# Mutating an antibody Fv against formate dehydrogenase

The target is formate dehydrogenase from Methylophaga aminisulfidivorans, possibly just one domain of it.

Target sequence: MSLNQVETLVKMLNQITANNTAYETNEAAERVANHITRFWARSMKEDLQEYVEAGGDDLSPVSEMAANIVINNMKEKTPATA

Starting Fv, numbered sequentially along each of VH and VL: VH: QVQLQESGPGLVKPSETLSLTCTVSGGSVSDGNYLWGWIRQPPGKGLEWIGSIDSNGVPLYNPSLKSRVTISVDTSKNQFSLKMNSMTAADTAVYYCAREKGYDDDDDDYYPGLPFEYWGQGTLVTVSS VL: QSALTQPPSVSGAPGQRVAISCTGSSANIGFGTAVHWYQQLPRTAPKLLIYGNDKRPSGVPDRFSGSQSGTSASLVITGLQPEDEADYFCQSHDLSLNAYVFGTGTKVTVL

This is the structural model for those sequences.
């Protein structure tokens, strides 16, 4: 079975958020988003953005919240182009 | 200079829980640029990553060990810790703590494989009845 | 069945060149994850020797070099010296296992 890059990223994110069940859902999502923002490569974050914006739905609820925070942080850092 | 030192019991009985602590000096476990990891090495054998934790307490675990491992950080003591349940003779190893460096903006930033930059001296844990 | 395979041993006389392979797969090195190398002298902790495929930390002599191609990586030691006698381990991230993985290790013997 060949690896799918996006399927791998979704699995990784779901595993990280599953490790944070001791926190309330919003706090867990923020903590995981901060981790991803700091420690995932730019290409990984861009692939995650593409997956979410294409309507991917294999993320857990907490993972989806974390992904949306990461994507929002990426948009705030990217200047608009004319 | 960052230094790391493992502490804990050298002997654990089968089925009991291992508890180890890594004390950090010359740096801070609160530094958001780093992860803090645990690695083990059975005598005469290779290295196995157990897990890591970031400054905010977000852990990463080796899926092969996840069911019995807990890693935590205590910023007030500048320490991070490992607990491993249900120890067996196969868990006899030298246990190392280490600091992982996050990438900087000038590195190639394709999928991460972060290096373990500084290691503690290691502590032998023997599982025996 | 390690995700990263190394030869169990290599040897060379002082001044010679030795190379240590680290053979992975499309799930790790071939995916583009970086390779790091560690030197472990007898009865000591591992020490970071090469990171990011080919970068040397401060204090590591330039006779140590790393490279990556395809699904494999290589550590080369030129001008082999007696103090280079040690175990050497590669490391990468395996995306299928979702874990950092270390190579099987190579003992370098200086003749």
């Amino acid at each position: 079975m060949s690896l799918n890059q996006v399927e791998t990223l979704v699995k990784m994110l779901n595993q990280i958020t599953a490790n944070n069940t001791a926190y309330e859902t919003n706090e867990a999502a923020e903590r995981v988003a901060n981790h991803i923002t700091r420690f995932w490569a730019r290409s990984m974050k861009e692939d995650l953005q593409e997956y979410v914006e294409a309507g991917g739905d294999d993320l857990s609820p907490v993972s989806e919240m974390a992904a949306n925070i990461v994507i929002n942080n990426m948009k705030e850092k990217t200047p608009a182009t004319a | 200079q960052v230094q790391l030192q493992e502490s804990g019991p050298g002997l654990v009985k089968p089925s009991e829980t291992l508890s180890l602590t890594c004390t950090v000096s010359g740096g801070s476990v609160s530094d958001g640029n780093y992860l803090w990891g645990w690695i083990r090495q059975p005598p005469g054998k290779g290295l196995e990553w157990i897990g890591s934790i970031d400054s905010n307490g977000v852990p990463l675990y080796n899926p092969s060990l996840k069911s019995r491992v807990t890693i935590s950080v205590d910023t007030s003591k500048n320490q991070f810790s490992l607990k491993m349940n249900s120890m067996t003779a196969a868990d006899t190893a030298v246990y190392y703590c280490a600091r992982e460096k996050g990438y900087d903006d000038d590195d190639d930033d394709y999928y991460p494989g972060l290096p373990f930059e500084y290691w503690g001296q290691g502590t032998l844990v023997t599982v025996s009845s | 069945q390690s995700a990263l395979t190394q030869p169990p041993s290599v040897s060379g006389a002082p001044g010679q060149r030795v190379a240590i392979s680290c053979t992975g797969s499309s799930a790790n090195i071939g995916f583009g994850t970086a390779v790091h190398w560690y030197q472990q002298l007898p009865r000591t902790a591992p020490k970071l020797l090469i990171y990011g495929n080919d970068k040397r930390p401060s204090g590591v002599p330039d006779r140590f070099s790393g490279s990556q191609s395809g699904t494999s990586a290589s550590l080369v030691i030129t001008g082999l010296q007696p103090e280079d006698e040690a175990d050497y381990f590669c490391q990468s991230h395996d995306l299928s296992l979702n874990a950092y993985v270390f190579g099987t290790g190579t003992k370098v013997t200086v003749l």

All structures and binding outcomes here are computed predictions, not measurements.

## 1. VH Asp109Arg

VH Asp109, in CDR-H3, forms a salt bridge and a hydrogen bond with target Arg42. Is Asp109Arg predicted to hurt binding?

Prediction: No, binding is essentially unchanged, and the starting design remains the running best.

The arginine only grazes target Ala41. VH Tyr110 gains contacts with target Ser43, Met44 and Asp47, perhaps offsetting the lost salt bridge.

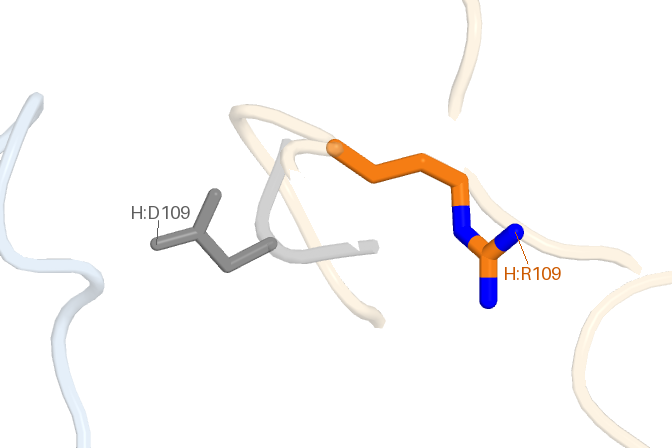
VH Asp109Arg, with no target residue near enough to draw; close-ups show old side chains in gray, new ones in orange and target residues in blue. Throughout, dashed lines are the polar contacts of just the one model drawn; the text follows the consensus of the predictions, so the two can differ.

## 2. VH Pro59Lys/Tyr103Arg

VH Pro59, in CDR-H2, rests against target Asn19, and VH Tyr103, in CDR-H3, against target Phe39, Trp40 and Ala41. Does Pro59Lys/Tyr103Arg make the modelled association less stable?

Prediction: No, it becomes more stable, and this mutant is the new running best.

The Lys59 backbone hydrogen-bonds to target Asn20, and nearby VH Gly57 bonds to target Tyr23. Arg103 still meets Trp40 and Ala41 and adds a bond to the Phe39 backbone. Removing proline frees a backbone NH and arginine offers several donors, so either mutation could be responsible.

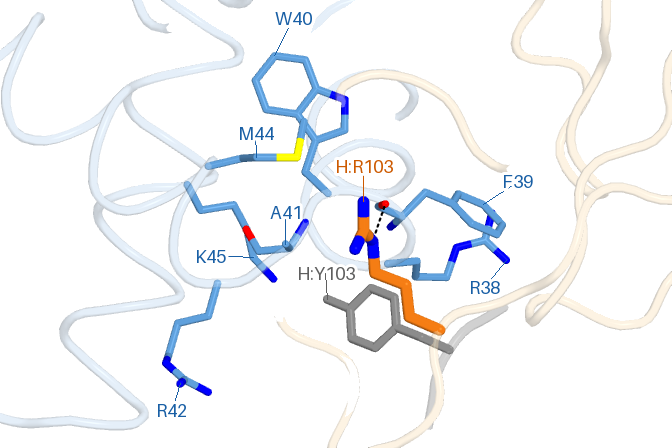
VH Tyr103Arg beside target Phe39, Trp40 and Ala41.

## 3. VH Tyr34Ser

VH Tyr34, in CDR-H1, just brushes target Phe39. Does Tyr34Ser favour predicted binding or disfavour it?

Prediction: Neither, it seems, so the running best stands.

Serine brushes Phe39 too, suggesting that the ring contributes little. Hydrogen bonds elsewhere to target Arg38 and Lys11 disappear without evident cost.

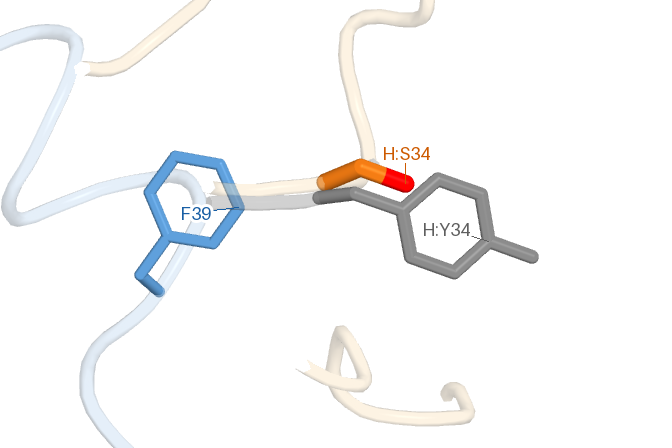
VH Tyr34Ser near target Phe39.

## 4. VH Pro112Ala

VH Pro112, in CDR-H3, lies against target Thr8 and Met12. Is computed binding lower or higher after Pro112Ala?

Prediction: Neither; it is essentially the same, and proline stays.

Alanine makes only a glancing contact with target Met44. Proline's packing appears dispensable in this design.

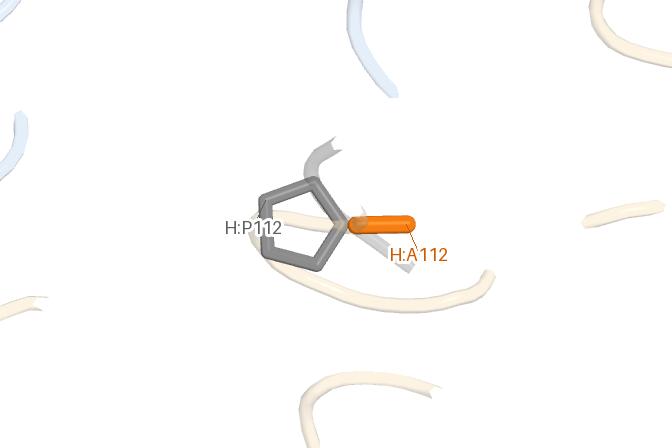
VH Pro112Ala, with no target residue within drawing range.

## 5. VH Arg103Pro/Tyr110Arg

VH Arg103 engages target residues 39 to 41. VH Tyr110, also in CDR-H3, covers target Gln5, Leu9, Ser43 and Met44 and hydrogen-bonds to Asp47 and the Gln5 backbone. Is the Fv expected to bind better with Arg103Pro/Tyr110Arg?

Prediction: No, about the same, and neither mutation is kept.

Pro103 sits against Phe39, while Arg110 hardly reaches the target. VH Tyr111 picks up Met44 and VL Ser96 bonds to target Lys11, which may compensate.

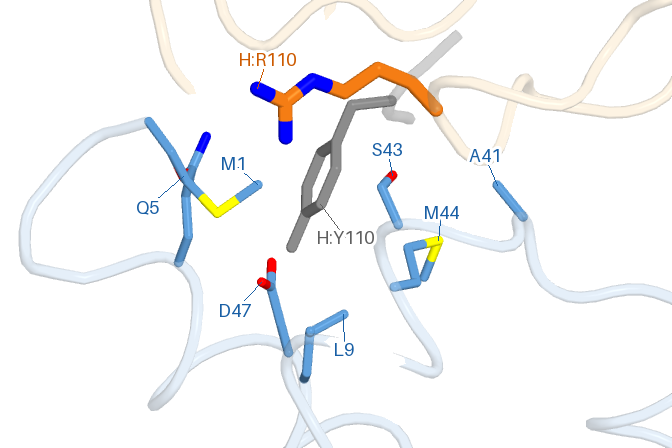
VH Tyr110Arg among target Gln5, Leu9, Ser43, Met44 and Asp47.

## 6. VH Leu35Asp/Asp109Gly

VH Leu35, in CDR-H1, nestles against target His35 and Phe39, while VH Asp109 now only skims target Ala41. If you don't mind my asking, does Leu35Asp/Asp109Gly reduce the predicted hold on the target?

Prediction: Yes, the hold is reduced, and the running best is unchanged.

Asp35 keeps Phe39 but loses His35, and Gly109 makes little contact. Burying a carboxylate against a phenyl ring is a plausible cost, though glycine may also loosen CDR-H3.

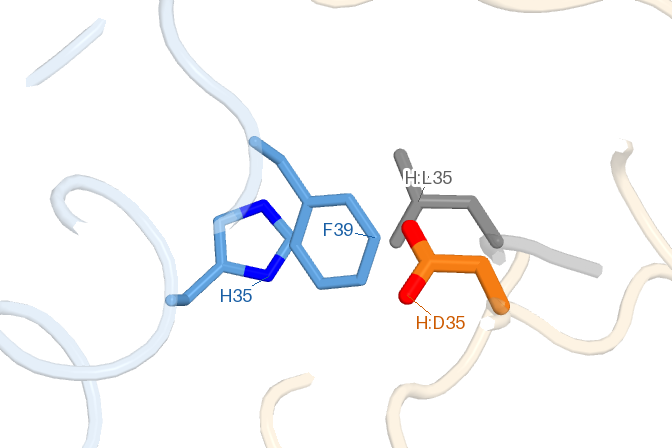
VH Leu35Asp beside target His35 and Phe39.

## 7. VH Glu100Gln

VH Glu100, at the base of CDR-H3, has no lasting contact with the target. Is Glu100Gln predicted to hurt binding?

Prediction: No, it helps, and this mutant becomes the running best.

Glutamine makes no lasting contact either. VL Ser96 gains a bond to target Lys11 while some packing on Met12 and Gln15 fades, so the contacts offer no clear explanation. Removing a negative charge might settle this very acidic loop.

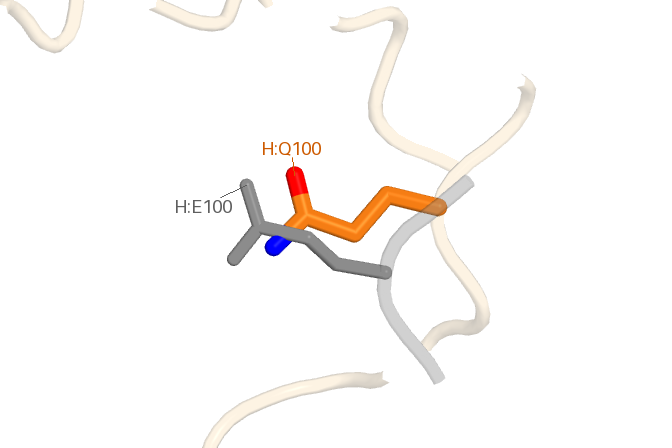
VH Glu100Gln, with no target residue close enough to show.

## 8. VH Leu35Arg/Arg103Lys

VH Leu35 touches target Phe39, and VH Arg103 spans target Phe39, Trp40 and Ala41. Does Leu35Arg/Arg103Lys make the modelled association less stable?

Prediction: Yes, far less stable, and both mutations are dropped.

Arg35 still meets Phe39, but Lys103 retains only Ala41. The Fv shifts on the target, pulling VH Leu60 off Ile16 and His35, and VH Ser55 off Arg38. A long, charged residue may fit poorly at VH 35, though the lysine could share the blame.

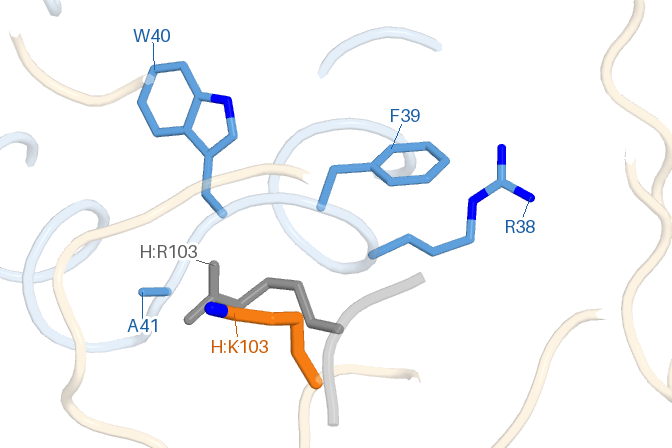
VH Arg103Lys near target Arg38, Phe39, Trp40 and Ala41.

## 9. VH Asp109Asn and VL Phe31Lys

VH Asp109 grazes target Ala41, and VL Phe31, in CDR-L1, leans on target Asn4 and Gln5. Does Asp109Asn/Phe31Lys favour predicted binding or disfavour it?

Prediction: It favours binding, and the pair joins the running best.

Asn109 stays peripheral and Lys31 has no steady partner, while VL His93 regains target Met12. Both mutations make the Fv more positive, but charge is an uncertain explanation, since Asp109Arg brought no gain earlier.

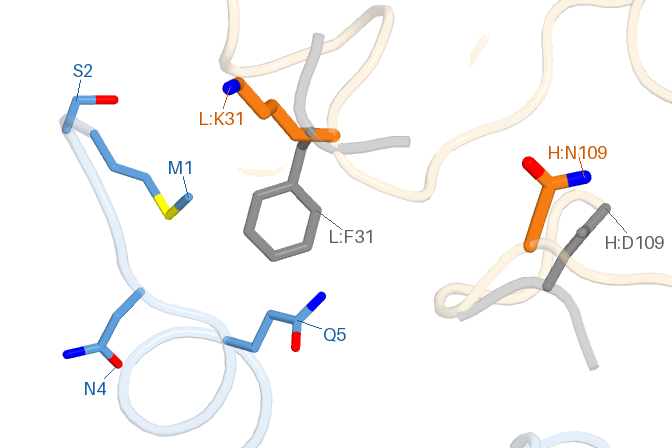
VL Phe31Lys and VH Asp109Asn, shown with target Met1, Ser2, Asn4 and Gln5.

## 10. VH Lys59Thr/Arg103Tyr

VH Lys59 bonds through its backbone to target Asn20, and VH Arg103 rests on target Phe39 and Ala41. Is computed binding lower or higher after Lys59Thr/Arg103Tyr?

Prediction: Lower, so the running best stands.

Thr59 adds hydrogen bonds to target Asn19 and Asn20, but Tyr103 makes no steady contact, and VH Lys66 loses its bond to target Ala18. Arginine may suit position 103 better than tyrosine, although neither mutation is tested alone.

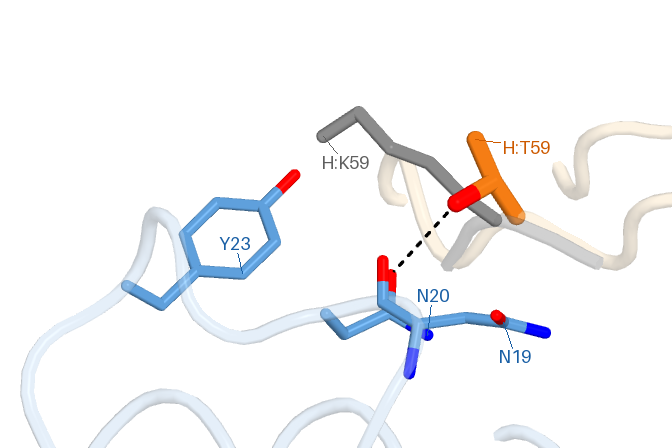
VH Lys59Thr beside target Asn19, Asn20 and Tyr23.

## 11. VH Tyr110Leu/Pro112Ala

VH Tyr110 contacts target Gln5, Ser43 and Met44 and hydrogen-bonds to Asp47. VH Pro112 now lightly touches target Met12, Phe39, Trp40 and Met44. Is the Fv expected to bind better with Tyr110Leu/Pro112Ala?

Prediction: No, far worse, and neither mutation is kept.

Both new residues make only marginal contact, and VH Tyr111 leaves target Thr8 and Met12. Pro112Ala was tolerated earlier, which casts suspicion on leucine, with no hydroxyl to offer Asp47. Yet mutant 5 also lacked Tyr110, so the cost may come from disturbing several loop positions together.

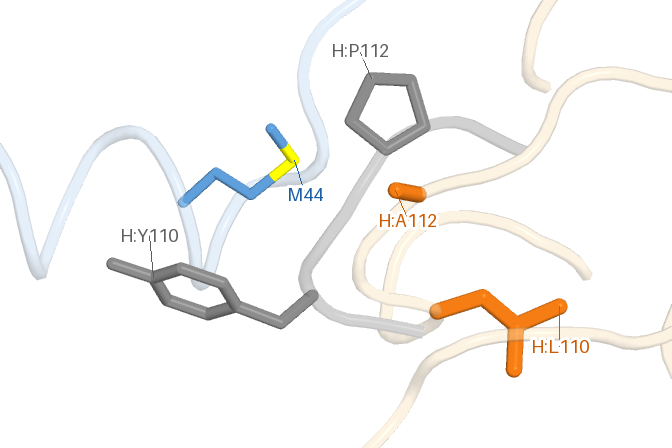
VH Tyr110Leu/Pro112Ala with target Met44.

## 12. VH Pro112Glu and VL Leu95Trp

VH Pro112 skims target Met12, Phe39, Trp40 and Met44, while VL Leu95, in CDR-L3, sits against target Thr8. May I ask whether Pro112Glu/Leu95Trp reduces the predicted hold on the target?

Prediction: Yes, the hold is reduced, and the pair is set aside.

Trp95 keeps Thr8 without finding new partners, and Glu112 has no steady contact. A charge probably suits that nonpolar patch poorly, though tryptophan's bulk may also matter.

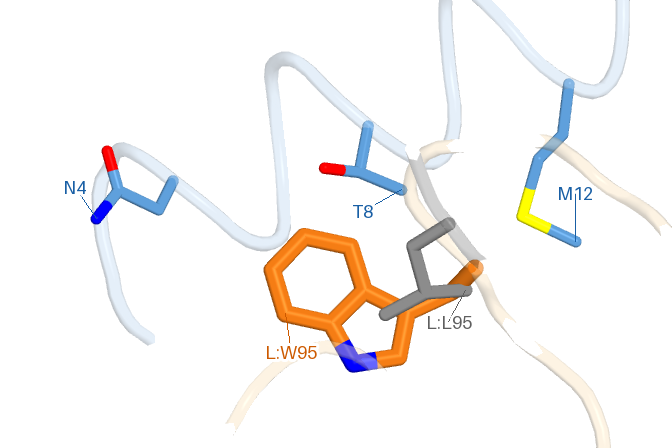
VL Leu95Trp near target Asn4, Thr8 and Met12.

## 13. VH Leu35Pro/Asp54Trp

VH Leu35 lies against target Phe39. VH Asp54, in CDR-H2, hydrogen-bonds to target His35 and forms a salt bridge with Arg38. Is Leu35Pro/Asp54Trp predicted to hurt binding?

Prediction: Yes, it hurts greatly, and the running best remains.

Pro35 loses contact. Trp54 lies against His35 and Phe39 but forms neither polar link, and VH Ser55 also releases Arg38. The new packing seemingly cannot replace that network, and proline may distort its own strand.

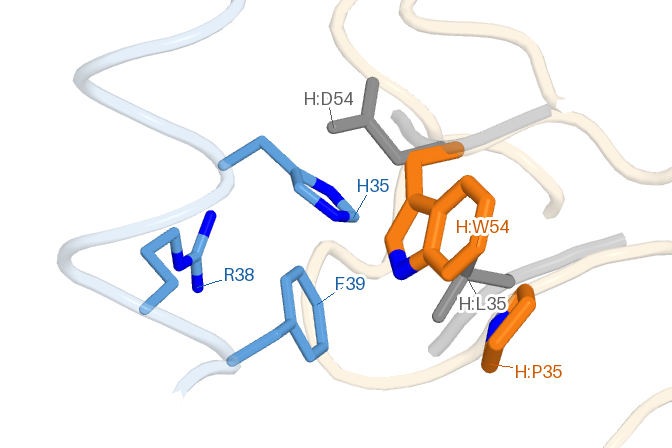
VH Leu35Pro/Asp54Trp beside target His35, Arg38 and Phe39.

## 14. VH Leu60Val/Pro112Met

VH Leu60, in CDR-H2, bridges target Ile16 and His35, while VH Pro112 touches the nonpolar patch around target Met44 only lightly. Does Leu60Val/Pro112Met make the modelled association less stable?

Prediction: Yes, far less stable, and both mutations are discarded.

Val60 reaches only Ile16, Met112 settles against Met44, and VH Lys66 loses contacts with target Ala18 and Asn19. Valine may be too short to span the gap, or methionine may crowd CDR-H3.

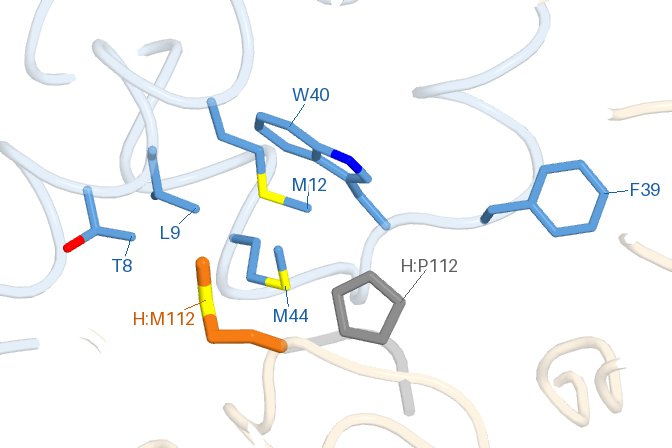
VH Pro112Met among target Thr8, Leu9, Met12, Phe39, Trp40 and Met44.

## 15. VH Tyr111Glu

VH Tyr111, in CDR-H3, covers target Thr8, Met12 and Met44. Does Tyr111Glu favour predicted binding or disfavour it?

Prediction: It disfavours binding, so tyrosine stays.

Glutamate keeps none of those contacts. This lone mutation suggests that the two methionines suit a broad ring better than a carboxylate.

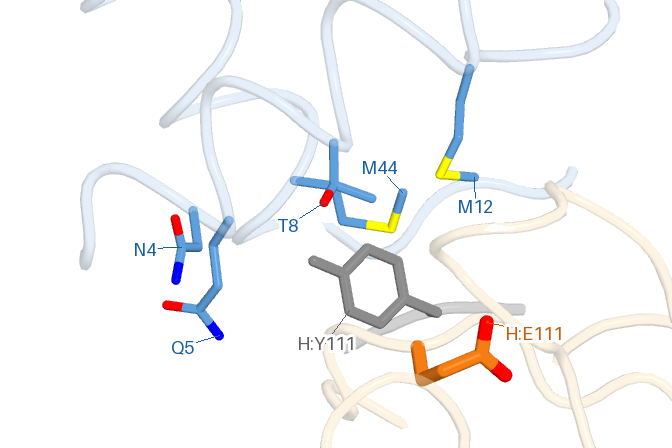
VH Tyr111Glu near target Thr8, Met12 and Met44.

## What this target wants

The best design overall is mutant 9, carrying VH Pro59Lys/Glu100Gln/Tyr103Arg/Asp109Asn and VL Phe31Lys. It is predicted to bind far better than the start, with a confidently modelled interface.

Final sequence: VH: QVQLQESGPGLVKPSETLSLTCTVSGGSVSDGNYLWGWIRQPPGKGLEWIGSIDSNGVKLYNPSLKSRVTISVDTSKNQFSLKMNSMTAADTAVYYCARQKGRDDDDDNYYPGLPFEYWGQGTLVTVSS VL: QSALTQPPSVSGAPGQRVAISCTGSSANIGKGTAVHWYQQLPRTAPKLLIYGNDKRPSGVPDRFSGSQSGTSASLVITGLQPEDEADYFCQSHDLSLNAYVFGTGTKVTVL

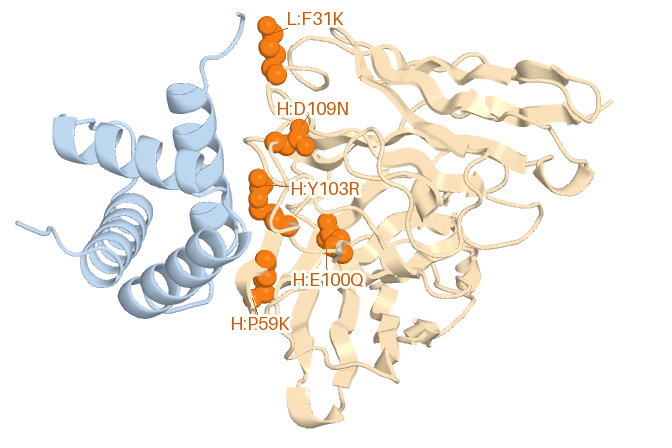
The final complex, with the target pale blue, the Fv pale orange and side chains that differ from the start as orange spheres.

The predictions favour nonpolar cover for the target's helices: VH Leu35 on Phe39, VH Leu60 between Ile16 and His35, and VH Tyr111 over Thr8, Met12 and Met44. Of these, only Tyr111 is tested alone.

They also favour keeping polar partners around that core: VH Asp54 for target His35 and Arg38, the VH Lys59 backbone for Asn20, and, depending on context, VH Tyr110 for Asp47. VH Arg103 beside target Phe39 and Ala41 accompanies every improvement. Neutral amides are favoured over acids at VH 100 and, less certainly, VH 109, although neither position grips the target.

On these predictions, avoid glutamate at VH 111 and, with the caution that paired mutations require, charge or proline at VH 35, a bulky aromatic at VH 54, a shorter side chain at VH 60, and large or charged residues at VH 112.